# A helical minibinder against an anti-sigma factor antagonist

A valine on the face of a helix, flanked by serines and a lysine, marks the site we are looking at today. It belongs to our target, an anti-sigma factor antagonist from Desulfatirhabdium butyrativorans.

Target sequence: MRIDTRKSDDLLIITPLDNRIDASIAPDFKGHMLNWIHEGNSRILLDLYHVEFIDSSGLSVLVSTLKALAGRGELMLCSICETVMNLFRLTRMDRIFKIYPSVEEALKVIKENHQKE

Starting minibinder: SSEEEFLDKLVEVFDEFGEELSRAIENGEGGPDELERLEERHAEKLLKVWEAYLEGEEEEEEEEEEEEEEEN

The two are predicted to dock like this:
Amino acid sequence: MRIDTRKSDDLLIITPLDNRIDASIAPDFKGHMLNWIHEGNSRILLDLYHVEFIDSSGLSVLVSTLKALAGRGELMLCSICETVMNLFRLTRMDRIFKIYPSVEEALKVIKENHQKE
Amino acid sequence: SSEEEFLDKLVEVFDEFGEELSRAIENGEGGPDELERLEERHAEKLLKVWEAYLEGEEEEEEEEEEEEEEEN
Repeated sequence: MRIDTRKSDDLLIITPLDNRIDASIAPDFKGHMLNWIHEGNSRILLDLYHVEFIDSSGLSVLVSTLKALAGRGELMLCSICETVMNLFRLTRMDRIFKIYPSVEEALKVIKENHQKE
Repeated sequence: SSEEEFLDKLVEVFDEFGEELSRAIENGEGGPDELERLEERHAEKLLKVWEAYLEGEEEEEEEEEEEEEEEN
């Protein structure tokens, strides 16, 4: 599984480069997410710009990540295409995740909440 | 906690569906009837997980102190 990462302040921005997050890569994806959390990253923005398809295995990874951060951090999602967003609506995942239209919108909200100097 | 249990159950439902779908495809793929039954079964499980969570949320909602206070 190919993934780009970058940091903005205390936010880890994760960008999967694969078009699909399905059963074939879900274990690898979960391993990466949990490892980043163990390294001390408590604020994670997952940029799904390149992702065109997610199956139930992919959803399981997202919920597992949310659970791992519960009480100690937050998981945010952005750039979700219509096909994947329809899956989120059907499974009601749009009700449990913080979802932004784009990285730019997410960063704007995060900057306003985190830093007031 | 009820939230942790809810998330655990969501993970279980999604994992189980992925496994069952893979088996249906491998064993001769689901015809329309088999796939429909699988989807209905998982929709029911997902609904039950959500119902349990929403029930817990309703119990955590504040009692309506304002109405109680004014009318009685």

Every structure and binding outcome you will meet came from computer prediction, and none was measured.

At the start, the binder's first helix laid L7, L10, V11 and F14 along the target helix carrying that valine, V63. Binder D8 formed a salt bridge with target K67, and D15 a hydrogen bond with S60. From the second helix, L46 and W50 reached the target's stretch from T91 to I96.

## L to K at position 7

We began with binder L7, which rested against target V63 and K67. Lysine there was predicted to be severely damaging, and we dropped it. No reliable binding pose emerged, probably because a positive charge suits neither a greasy valine nor a neighbouring lysine.

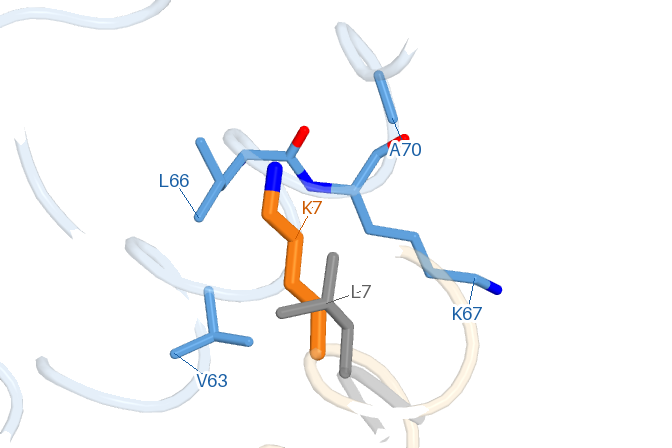
L to K at position 7, overlaid on the earlier pose near V63 and K67, with the old side chain gray, the new one orange and target residues blue. Dashes in these pictures mark polar contacts in a single prediction; the discussion ignores those that don't recur across predictions.

## V to I at position 11

One turn along, binder V11 touched target V63. Isoleucine was predicted to be advantageous, and this became the best design so far. I11 kept V63 and also reached S64, so its extra carbon plausibly filled space that valine had left open.

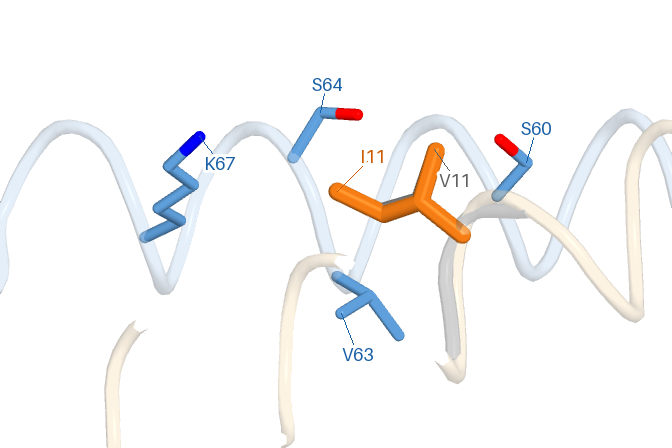
V to I at position 11, beside target V63 and S64.

## W to F at position 50

On the binder's second helix, W50 lay against target R92, R95 and I96 and hydrogen-bonded to the backbone of T91. The prediction for phenylalanine was heavily damaging, so tryptophan stayed. The variant could not be placed with confidence. Phenylalanine has a smaller ring and no hydrogen-bond donor in its side chain, and either loss could have mattered.

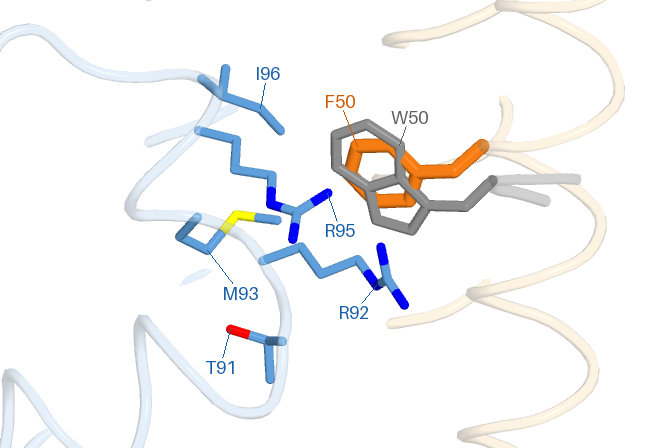
W to F at position 50, near target T91, R92, R95 and I96.

## E to N at position 71

Binder E71, near the chain's end, had no lasting contact with the target. Asparagine was predicted to be tolerated, without a gain, and was not kept. It made no steady contact either, which probably explains why removing the charge mattered so little.

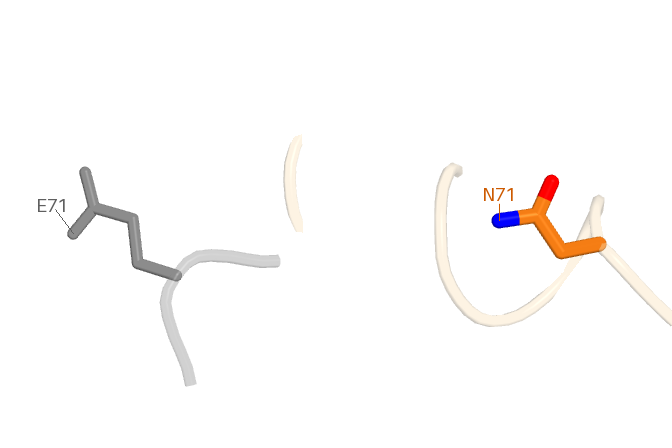
E to N at position 71, with the old binder overlaid on the new pose and no target residue close by.

## E to D at position 68

Binder E68 also stood clear of the target. Shortening it to aspartate was predicted to be neutral, leaving the best design so far unchanged. The new side chain held the same charge and remained out of contact.

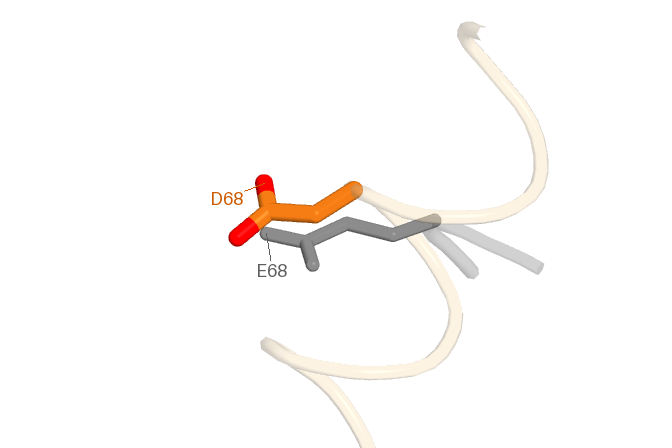
E to D at position 68, with the old binder overlaid on the new pose and no target residue in range.

## G to W at position 18

Back on the first helix, binder G18 made a backbone hydrogen bond to target S56. This substitution was predicted to be very damaging and was discarded. No convincing pose was found. Where the backbone comes so close to the target, a double ring presumably has nowhere to go.

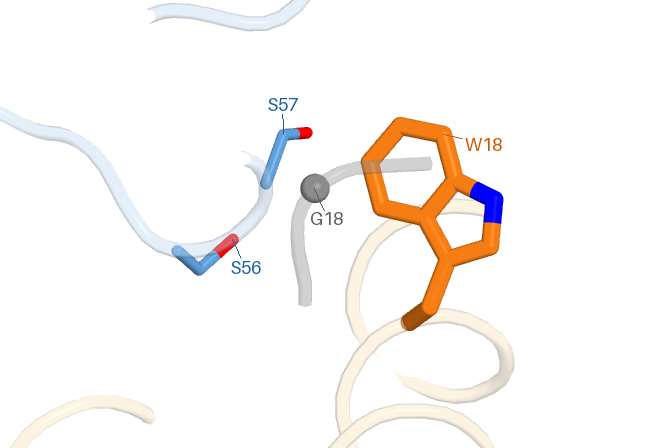
G to W at position 18, overlaid on the earlier pose by target S56 and S57.

## G to A at position 18

The next round offered alanine to that same glycine, with its bond to target S56. It was predicted to be advantageous and joined I11 in the best design so far. A18 just grazed S56 and S57. A methyl group seems small enough to fit, and alanine's preference for helices may have steadied the binder.

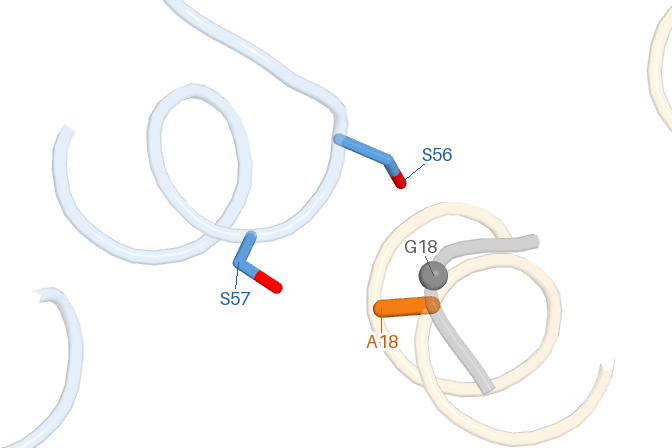
G to A at position 18, next to target S56 and S57.

## F to S at position 17

Next door, binder F17 leaned on target S56. Serine was predicted to be tolerated but no better, so we retained phenylalanine. S17 formed a hydrogen bond to S56, while binder F14 lost its backbone bond to that residue. The gains and losses may simply have cancelled.

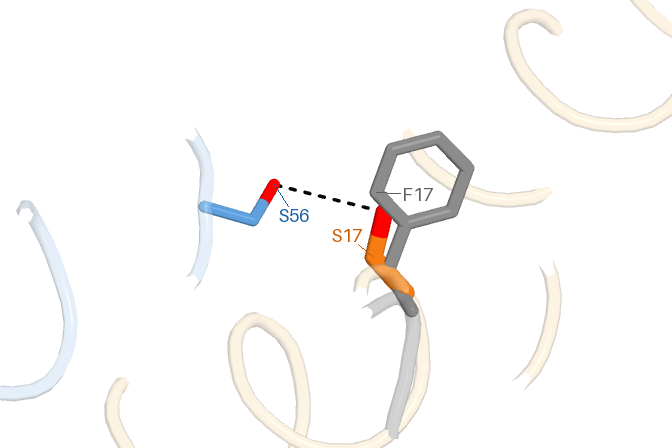
F to S at position 17, beside target S56.

## E to D at position 68, with A18 present

This substitution came up again, with binder E68 still away from the target. Once more the prediction was neutral, and we left it behind. As before, aspartate found no steady partner on the target.

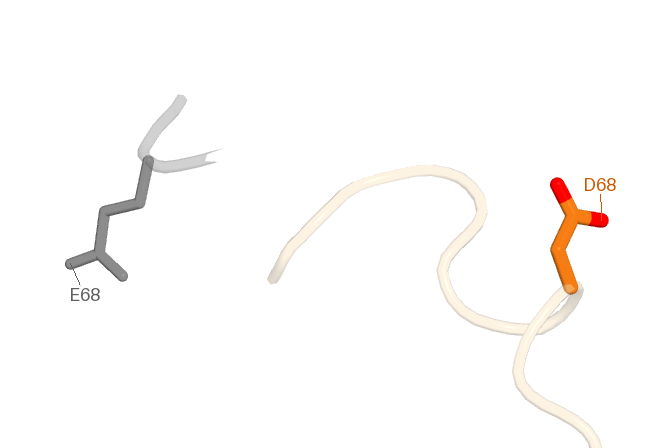
E to D at position 68, with the old binder overlaid on the new pose and no target residue nearby.

## L to R at position 7

We returned to binder L7, still against target V63 and K67. Arginine was predicted to be strongly damaging and was rejected. As with lysine, no dependable pose remained, suggesting that this spot favors a hydrophobic side chain over a long, positive one.

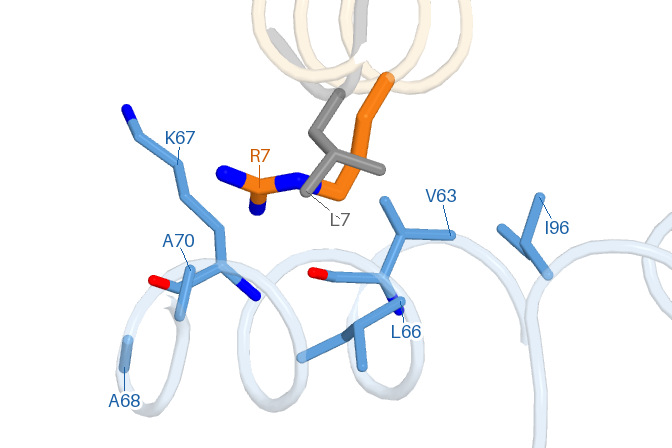
L to R at position 7, overlaid on the earlier pose near target V63, L66 and K67.

## A to I at position 18

Binder A18 only brushed target S56 and S57. Enlarging it to isoleucine was predicted to be badly damaging, so alanine stayed. The complex lost any confident arrangement. Taken with glycine, alanine and tryptophan, this points to room for a methyl group and little more.

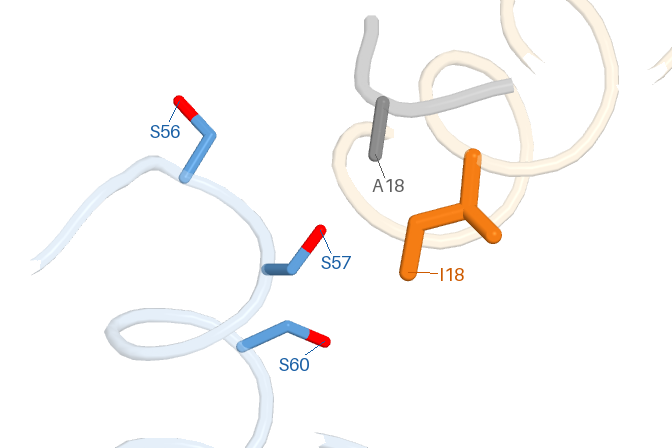
A to I at position 18, near target S56, S57 and S60.

## I to K at position 11

Binder I11 sat against target V63 and S64. Lysine proved highly damaging in the prediction and went no further. Without a trustworthy pose we can only infer why, but valine and isoleucine both covered V63 with hydrocarbon, whereas lysine would bring a charge close to target K67.

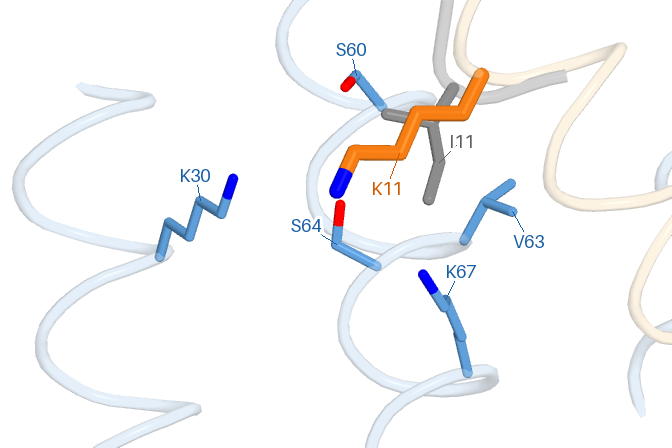
I to K at position 11, overlaid on the earlier pose by target V63, S64 and K67.

## F to V at position 6

Binder F6 made only glancing contact with target I96. Valine was predicted to be severely damaging, and we set it aside. V6 had no steady target contact, and binder L10 lost touch with V63. Those changes hardly explain so large a drop; perhaps the ring also supported the binder's own fold.

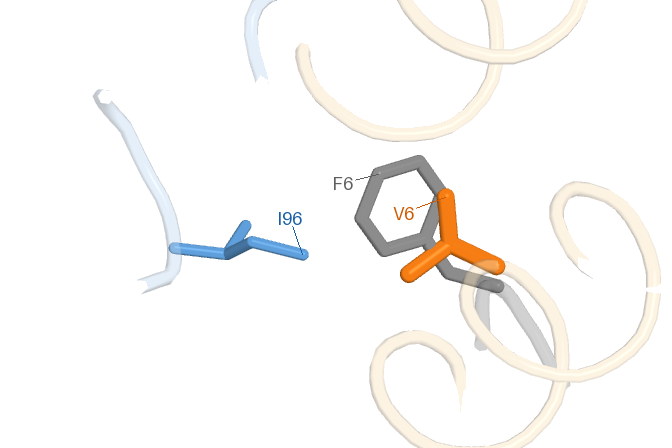
F to V at position 6, near target I96.

## F to Q at position 14

Binder F14 nestled among target S56, L59, S60, V63 and M93, with a backbone hydrogen bond to S56. For glutamine, the predicted effect was deeply damaging, and phenylalanine remained. No credible pose survived, likely because a flexible polar amide is a poor replacement for a ring against leucine, valine and methionine.

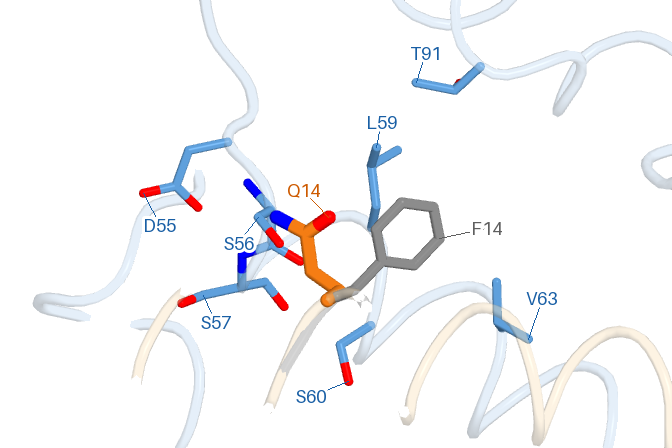
F to Q at position 14, overlaid on the earlier pose among target S56, L59, S60 and V63.

## E to F at position 3

Near the binder's beginning, E3 had no persistent target contact. Phenylalanine was predicted to be advantageous and was carried forward in the best design so far. F3 lightly touched target L66 and I96, while binder E4 gained contact with A70, L7 with L66, and F14 with T91. The ring may have extended the hydrophobic face and helped the whole helix settle.

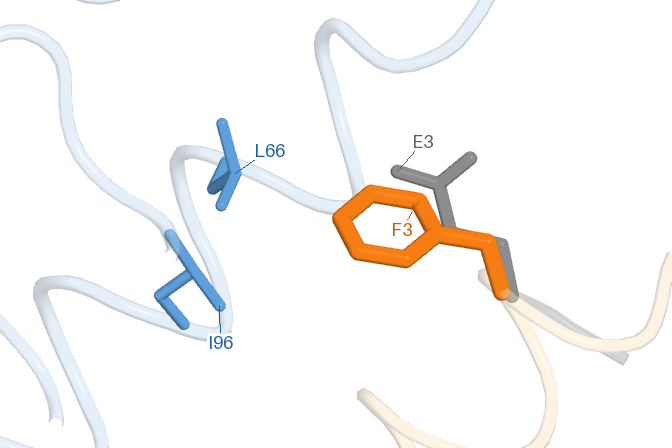
E to F at position 3, beside target L66 and I96.

## D to E at position 33

Binder D33, in the second helix, did not engage the target. Glutamate was predicted to be tolerated, with no real change, and was not adopted. It preserved the charge and likewise stayed off the interface.

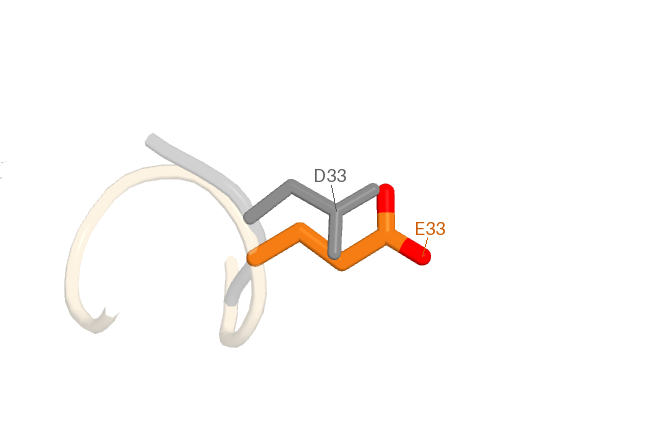
D to E at position 33, with no target residue close enough to show.

## What this target wants from a binder

The best design overall carried E to F at position 3, V to I at position 11 and G to A at position 18. It was predicted to be far better than the start, with a confidently modelled interface.

Final sequence: SSFEEFLDKLIEVFDEFAEELSRAIENGEGGPDELERLEERHAEKLLKVWEAYLEGEEEEEEEEEEEEEEEN

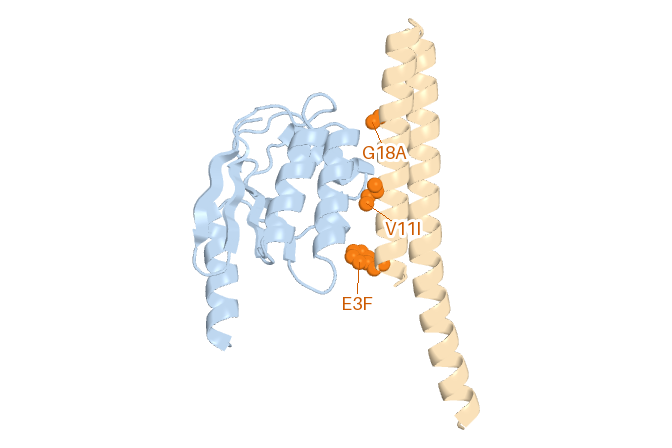
The final complex, with the target pale blue, the binder pale orange and the side chains that differ from the start as orange spheres.

So what should you take home? The predictions favor a hydrophobic stripe on the binder's first helix: L7, L10 and I11 around target V63, and the ring of F14 against L59 and M93. They also favor phenylalanine at positions 3 and 6, near target I96, alanine at position 18, and tryptophan at position 50, where the second helix meets T91, R92, R95 and I96. Binder D8 and D15 supplied polar links to target K67 and S60, though neither they nor L10 were varied.

The predictions argue against positive charge at binder positions 7 and 11, a polar replacement at 14, bulk at 18, and smaller side chains at 6 and 50. Away from the interface, the mild substitutions at 33, 68 and 71 made little predicted difference.